# Redesigning a nanobody against a Pseudomonas colicin immunity domain-containing protein

The target, a colicin immunity domain-containing protein from Pseudomonas: MSEVVLSYVALIESYLCGKYTLNKFVEMFFCQFKNESRVLPEDVYLVLDELFGNLDAFTENEDLLRDDSDYYLSAKQVDHCIRRAFESLEKYIVC

The starting nanobody, numbered sequentially rather than by an antibody scheme: QVQLQESGGGLVQAGGSLRLSCAASGRTDRIRLMGWFRQAPGKEREFVAAIQLRNGRTNYADSVKGRFTISRDNAKNTVYLQMNSLKPEDTAVYYCAAGLTTLYEYEPDYWGQGTQVTVSS

Computed backbone of the complex, before any changes:
């Protein structure tokens, strides 16, 4: 249970500490979550799924950010999403 | 688990039209991208068209722009490929594909079995 959550927290920490760029984090997170076969608590799943959707809306294309601002998210906006997900997941690593 | 079922393939004369359908079933709530690829004998599978399910944004291969139109019906979990002004070079097996992300259009997560489209001269 907590081992699966720890693996996602460790992945997020790699971004937060600067080991991964944003683009590398997105690649790694998508790969891990898309292929996740372990059982996740519902609350954890919902946090990760929301993060997945926000990262999927991430773009560096300034035209998309300008023209479709209701949908697309900038790097600054997704950084906030990642930090919010991290805070939510930390609740499940109580030792 | 997602299953994709294509239909609508067949034989048509050059200049004609066909409409392909792809119905998704199973765990469809996580699908964010659906589209079509094709493979002619002895050639690599190539991208044809895709639609982002959440915002309706479409993308087309240059070879089909202006002739093919992708659309979706959310209530039926179905996407369509309207193929107009067909040419013999459009002859291929057409595969429906689905992705859990919009970022990797050329690396879909699920594939259909394919439907044959043959365009005679």
């Amino acid at each position: 249970m907590s081992e699966v959550v720890l693996s996602y927290v460790a992945l997020i920490e790699s971004y937060l500490c600067g080991k991964y760029t944003l683009n590398k984090f997105v690649e790694m997170f998508f790969c891990q979550f898309k292929n996740e076969s372990r059982v996740l608590p519902e609350d954890v799943y919902l946090v990760l799924d929301e993060l997945f959707g926000n990262l999927d809306a991430f773009t560096e294309n300034e035209d998309l950010l300008r023209d479709d601002s209701d949908y697309y998210l900038s790097a600054k906006q997704v950084d906030h999403c990642i930090r919010r997900a991290f805070e939510s997941l930390e609740k499940y690593i109580v030792c | 688990q997602v299953q994709l079922q294509e239909s609508g393939g067949g034989l048509v004369q050059a200049g004609g039209s066909l409409r392909l359908s792809c119905a998704a079933s199973g765990r469809t709530d996580r699908i964010r991208l659906m589209g079509w690829f094709r493979q002619a004998p002895g050639k690599e599978r190539e991208f044809v068209a895709a639609i982002q399910l959440r915002n309706g944004r479409t993308n087309y291969a240059d070879s089909v722009k202006g002739r093919f139109t992708i659309s979706r019906d959310n209530a039926k979990n179905t996407v369509y490929l309207q193929m107009n002004s067909l040419k013999p070079e459009d002859t291929a097996v057409y595969y429906c594909a689905a992705g859990l992300t919009t970022l990797y259009e050329y690396e879909p997560d699920y594939w259909g079995q394919g439907t044959q489209v043959t365009v005679s001269s």

All structures and binding outcomes here are computed predictions, not measurements.

## Trial 1: R32K

For R32K, in the binder's CDR1, the predicted call was a large drop in binding. The arginine had lain against target F52 and D56, and with lysine no reliable pose emerged. Lysine keeps the charge but lacks the flat guanidinium group, so shape may have mattered. The starting design remained the current lead.

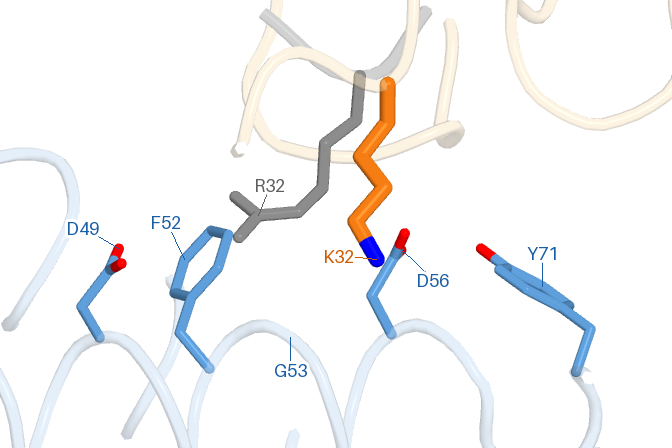
R32K near target D49, F52 and D56, with the old side chain in gray, the new one in orange and target residues in blue. The close-ups each come from a single predicted structure, whose polar contacts are dashed; the description keeps to bonds found in a majority of the models.

## Trial 2: L100W and L103K

Against the current lead, L100W and L103K in CDR3 raised predicted affinity. L100 had touched only target K34, whereas the broad tryptophan ring also reached F33 and F52. K103 kept the leucine's packing on target F30, added packing on D56 and hydrogen-bonded to the backbone of F58. Lysine can offer both a greasy stem and a polar tip. Either change could explain the gain, and both were carried forward.

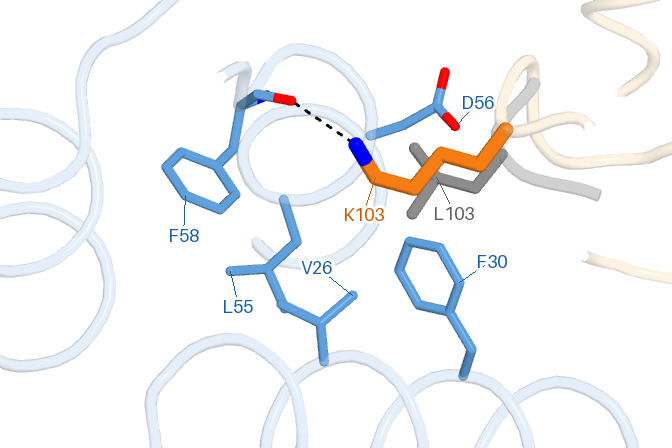
L103K among target F30, D56 and F58.

## Trial 3: T102G

The modelled outcome for T102G in CDR3 was a large loss. T102 had packed on target D56 and hydrogen-bonded to it through both backbone and side chain. The glycine variant could not be placed with confidence. Glycine removes the hydroxyl and loosens the backbone, which probably undid an anchor.

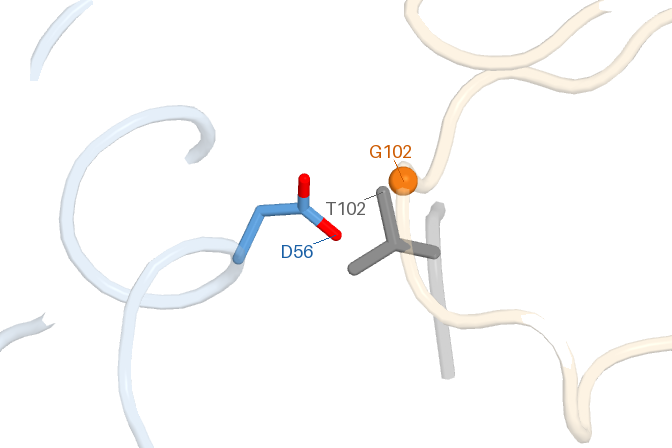
T102G beside target D56.

## Trial 4: G99S

With G99S in CDR3, predicted binding went up, and this variant became the current lead. Neither residue touched the target steadily. Elsewhere, binder N55 gained packing on target Y71 and binder K103 on target V26, while binder Y106 came off target F30. Serine may have steadied the loop, although the contacts do not establish that.

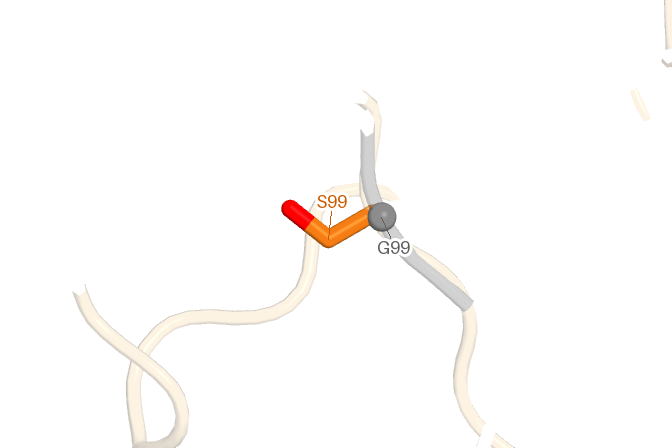
G99S, with no target residue near enough to be drawn.

## Trial 5: Y104N and D109L

Relative to the current lead, Y104N and D109L in CDR3 sharply lowered predicted affinity. Y104 had only grazed target V26, E27 and F30, while D109 had formed a salt bridge with target K34. The variant had no dependable pose. Leucine cannot pair with a charge, but the tyrosine may also have supported the loop, so the cause remained open.

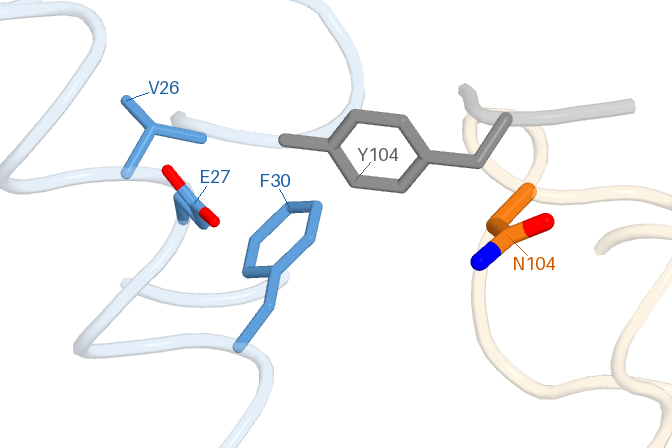
Y104N near target V26, E27 and F30.

## Trial 6: R32N and R57Y

The computed outcome for R32N with R57Y was a wash, and the current lead stayed. The short N32 gave up the arginine's packing on target F52 and D56. In CDR2, Y57 still packed on target L64 but no longer on Y72. The contacts do not explain why these losses cost so little, but arginine at 32 was evidently not indispensable in this combination.

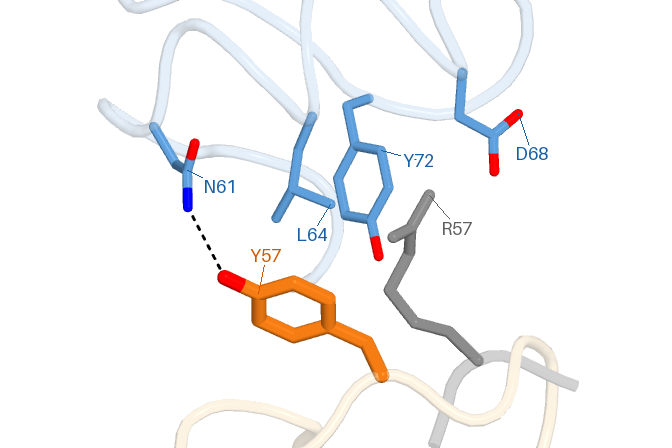
R57Y near target L64, D68 and Y72.

## Trial 7: R32F

For R32F, the prediction was a steep fall in binding. The arginine's contacts with target F52 and D56 gave way to an uncertain pose. An aromatic ring might seem a natural partner for F52, but it is rigid and offers nothing to the neighboring acid, which may explain the result.

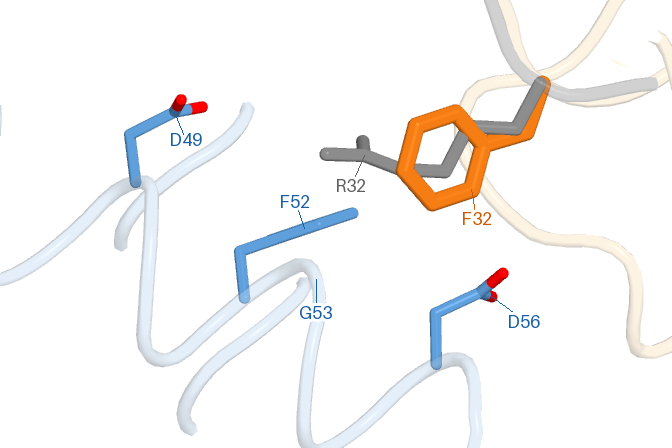
R32F overlaid on the current lead's pose, near target D49, F52 and D56.

## Trial 8: R32K

Applied to the current lead, which now carried W100, K103 and S99, R32K lowered predicted affinity. This time a pose was obtained, with lysine merely brushing target G53 and D56 where arginine had packed on F52 and D56. Binder N55 and R57 also lost packing on target Y71 and Y72, respectively. On both backgrounds, positive charge alone seemed insufficient.

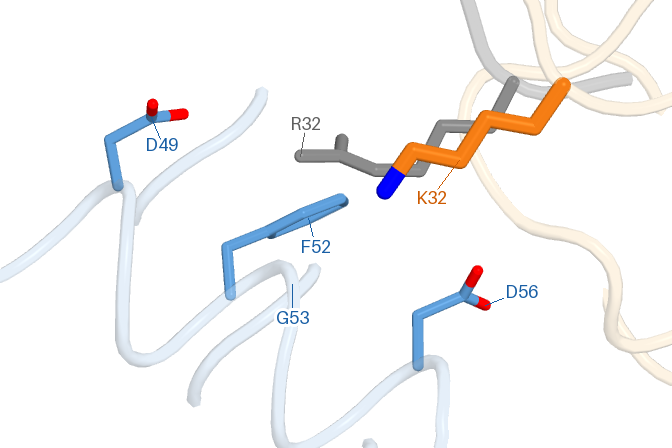
R32K beside target F52, G53 and D56.

## Trial 9: R30S and R57H

The predicted outcome for R30S with R57H was a loss. In CDR1, R30 had packed on and hydrogen-bonded to target Y45, while S30 hydrogen-bonded to Y45 and D49 without the packing. H57 let go of target L64 and Y72, and binder Q52 and N55 lost their hydrogen bonds to Y72. The weakened CDR2 grip was a plausible cause, though the changes were not separated.

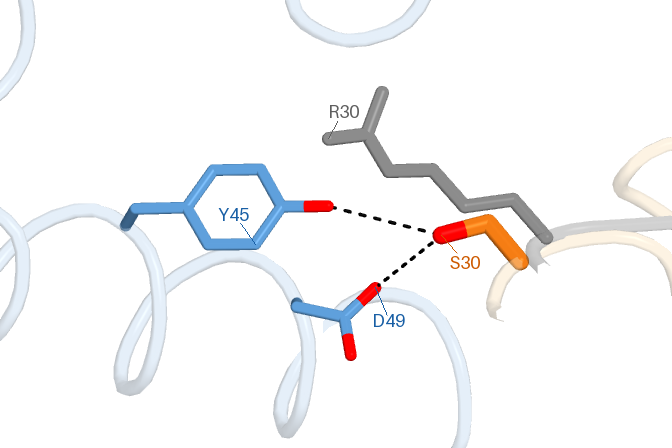
R30S beside target Y45 and D49.

## Trial 10: T101R and T102S

With T101R and T102S in CDR3, modelled binding went far down. R101 still packed on target F30 and traded the threonine's hydrogen bond to D56 for a salt bridge. S102 kept its hydrogen bonds to target D56 but lost the packing. The pose shifted, and CDR2 lost contacts with target Y71 and Y72. A new salt bridge apparently could not compensate for a disturbed fit.

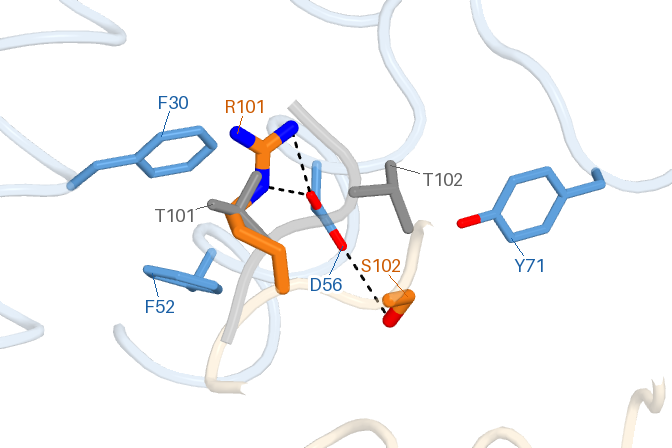
T101R and T102S with target F30, F52, D56 and Y71.

## Trial 11: R30K

With the current lead as the baseline, R30K raised predicted affinity and was carried forward. Lysine kept the hydrogen bond to target Y45, gave up the packing there and formed a salt bridge with target D49. Its compact charged tip probably fitted between these helix residues better. The same swap had been unfavorable at binder position 32, so a conservative change must be judged in its own surroundings.

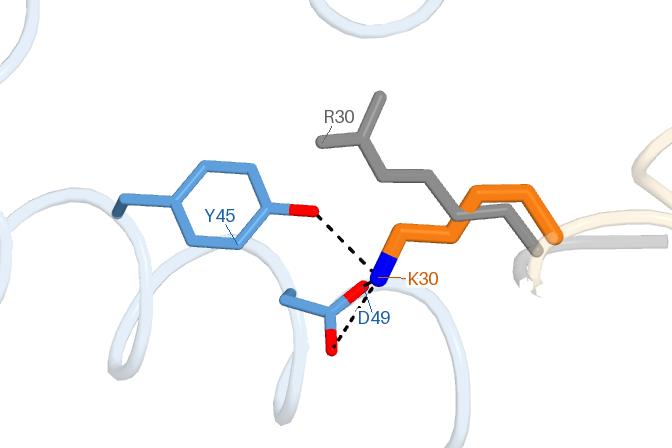
R30K with target Y45 and D49.

## Trial 12: W100D and K103N

The computed result for W100D with K103N was a heavy loss. W100 had covered target F33, K34 and F52, and K103 had packed on target V26 and D56 while bonding to the F58 backbone. No trustworthy pose remained. Both replacements were short and polar, and likely left hydrophobic surface uncovered.

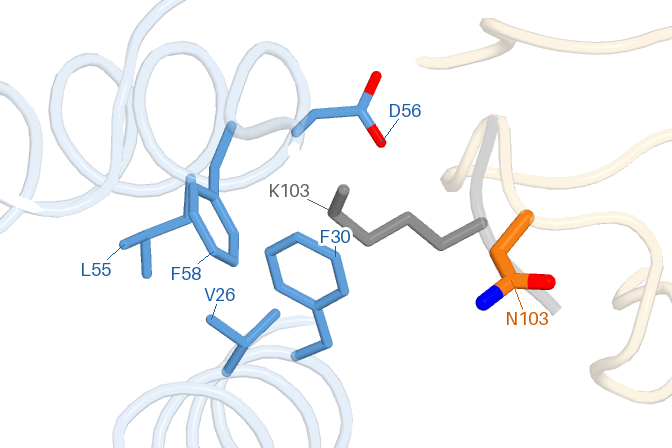
K103N superimposed on the current lead's pose, near target V26, F30, D56 and F58.

## Trial 13: R57Y and D109E

For R57Y with D109E, the predicted call was weaker binding. In the current lead, R57 had packed on target L64 and Y72, hydrogen-bonded to Y72 and formed a salt bridge with D68. Tyrosine kept only the L64 contact. E109 preserved the salt bridge to target K34 and added packing. The lost arginine contacts looked the likelier cause, but R57Y had been tolerated alongside R32N, so the longer acid could not be ruled out.

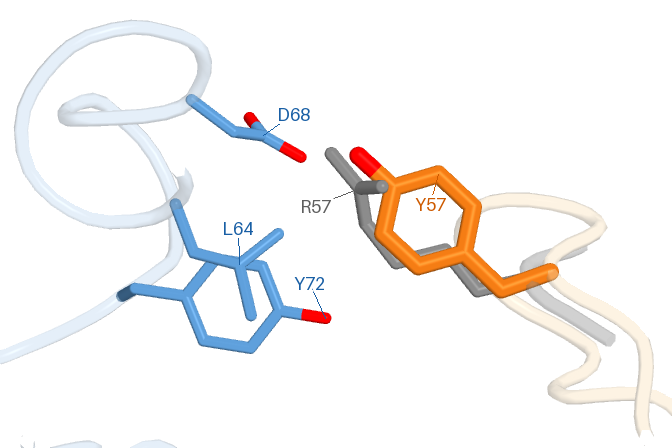
R57Y with target L64, D68 and Y72.

## Trial 14: T102K

Compared with the current lead, T102K greatly reduced predicted affinity. The threonine's hydrogen bonds and packing with target D56 were replaced by an unresolved pose. Although lysine complements an aspartate's charge, this position seemed to need a short, branched side chain with a close-set hydroxyl.

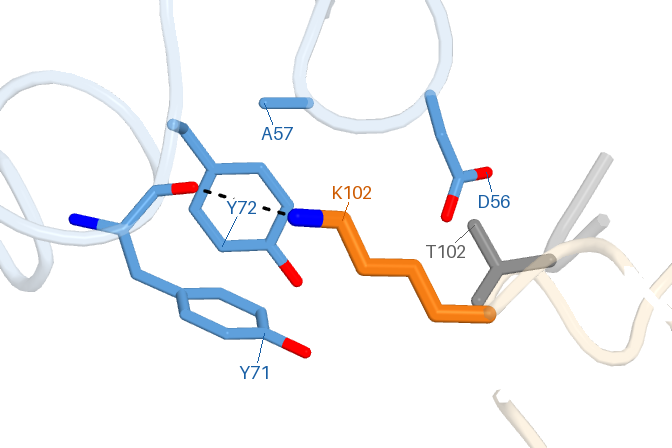
T102K near target D56, A57, Y71 and Y72.

## Trial 15: R54Y

The modelled outcome for R54Y in CDR2 was essentially no difference, and it was not kept. Arginine had only skimmed target Y71, and tyrosine made no lasting contact. Binder R57 also came off target L64. Exchanging one loosely engaged side chain for another apparently mattered little.

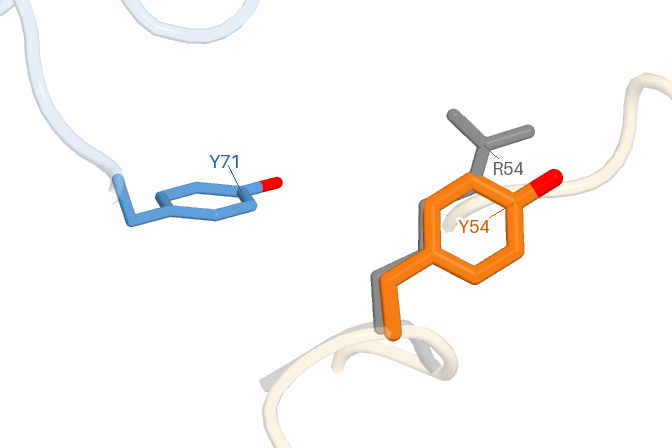
R54Y near target Y71.

## Trial 16: Q52A and R54V

With Q52A and R54V in CDR2, predicted binding rose, and this variant became the current lead. Alanine gave up the glutamine's hydrogen bond to target Y72, while valine packed on the Y71 that arginine had scarcely reached. Binder K103 also gained a hydrogen bond to the backbone of target L55. Smaller side chains may have let CDR2 settle against this target loop, but neither change was tested alone.

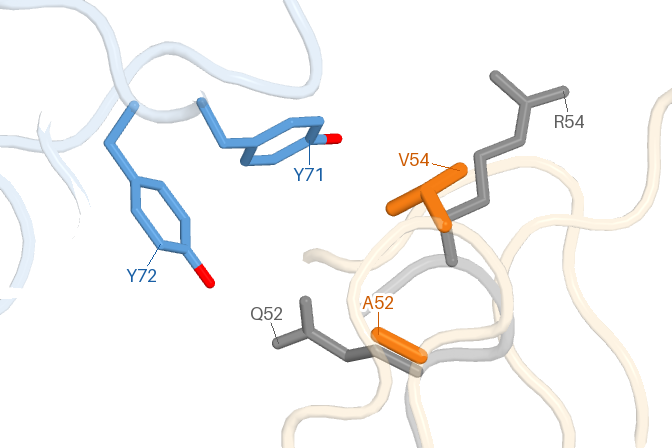
Q52A and R54V with target Y71 and Y72.

## Trial 17: K30L

Set against the current lead, K30L lowered predicted affinity by a wide margin. Leucine made only glancing contact with target Y45, losing both the hydrogen bond to it and the salt bridge to D49. Binder R32 picked up a salt bridge to target D49, but that was not enough. Position 30 appeared to need a hydrogen-bond donor.

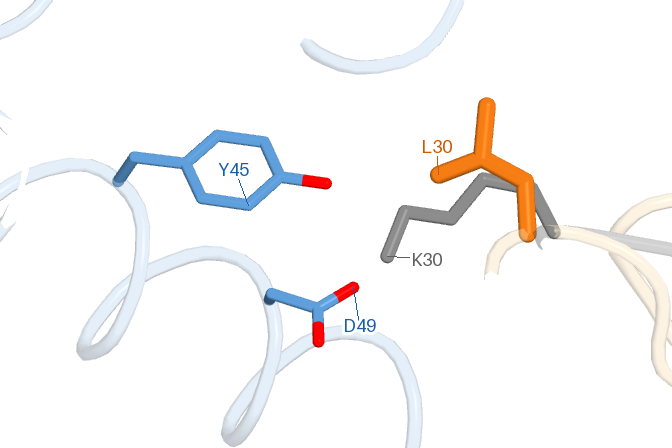
K30L near target Y45 and D49.

## Trial 18: W100D

The predicted outcome for W100D alone was a large loss. Where tryptophan had packed on target F33, K34 and F52, aspartate hardly touched K34 and F52 and formed no salt bridge. This isolated one change from trial 12, and suggested that the patch rewards nonpolar coverage despite the lysine within it.

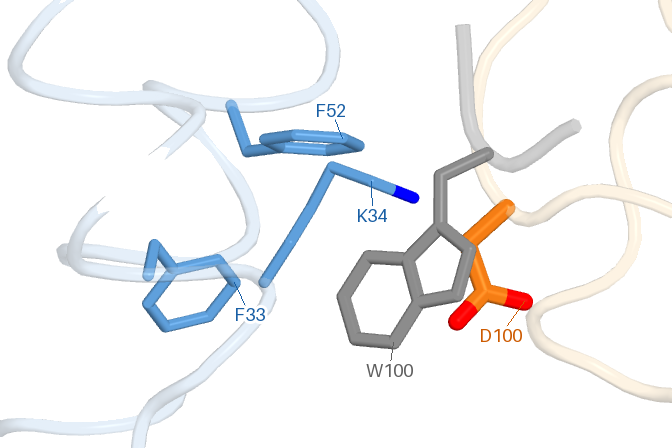
W100D with target F33, K34 and F52.

## Trial 19: T101F and T102Y

For T101F with T102Y, the computed call was much weaker binding. Both threonines had hydrogen-bonded to target D56, and T101 had also packed on target F30. The variant yielded no credible pose. The rings probably crowded a tight site while removing the hydroxyls that held the aspartate.

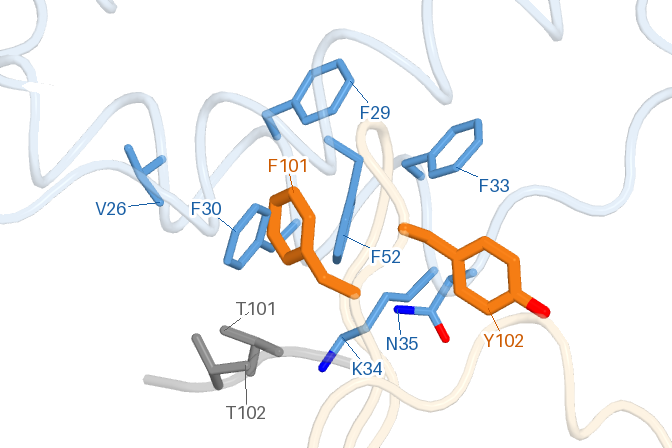
T101F and T102Y laid over the current lead's pose, near target F30, F33, K34 and F52.

## The final design

The best design overall came from trial 16 and carried R30K, Q52A, R54V, G99S, L100W and L103K. It was predicted to bind far better than the start, with a confidently modelled interface.

Its sequence: QVQLQESGGGLVQAGGSLRLSCAASGRTDKIRLMGWFRQAPGKEREFVAAIALVNGRTNYADSVKGRFTISRDNAKNTVYLQMNSLKPEDTAVYYCAASWTTKYEYEPDYWGQGTQVTVSS

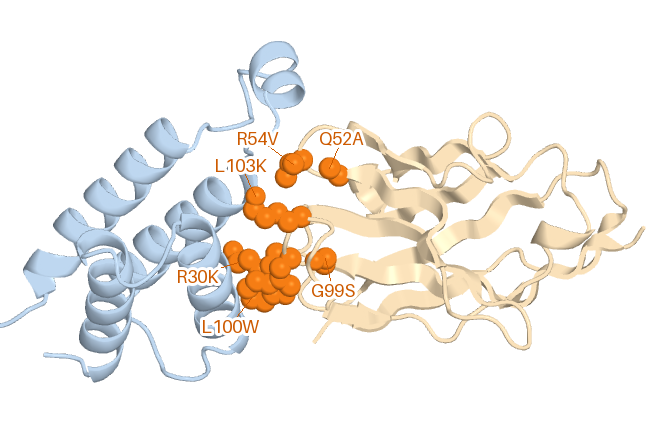
The final complex, with the target in pale blue, the binder in pale orange and side chains that differ from the start as orange spheres.

## What this target wants from a binder

The predictions favored small hydroxyl-bearing side chains at target D56, supplied by binder T101 and T102. Every variant that replaced T102 fared far worse. Around this anchor, they favored a large aromatic at binder position 100 to cover target F33, K34 and F52, and lysine at 103 to cross target F30 and reach backbone atoms of L55, D56 and F58. Binder Y106 added packing on target E27 and F30, D109 paired with target K34, and serine was preferred to glycine at 99 without a steady contact of its own.

In CDR1, the predictions favored lysine at 30 for target Y45 and D49, and arginine at 32 against target F52 and D56, although asparagine there was tolerated alongside R57Y. In CDR2, they favored the small A52 and V54 as a pair, with V54 on target Y71, N55 bonding to target Y72 and R57 lying across target L64 and Y72.

The changes to avoid, as modelled, were glycine or bulky residues at the threonine pair, aspartate at 100, leucine at 30, and lysine or phenylalanine at 32. Opposite charge alone did not earn a predicted gain when the side chain's shape seemed a poor fit for the site.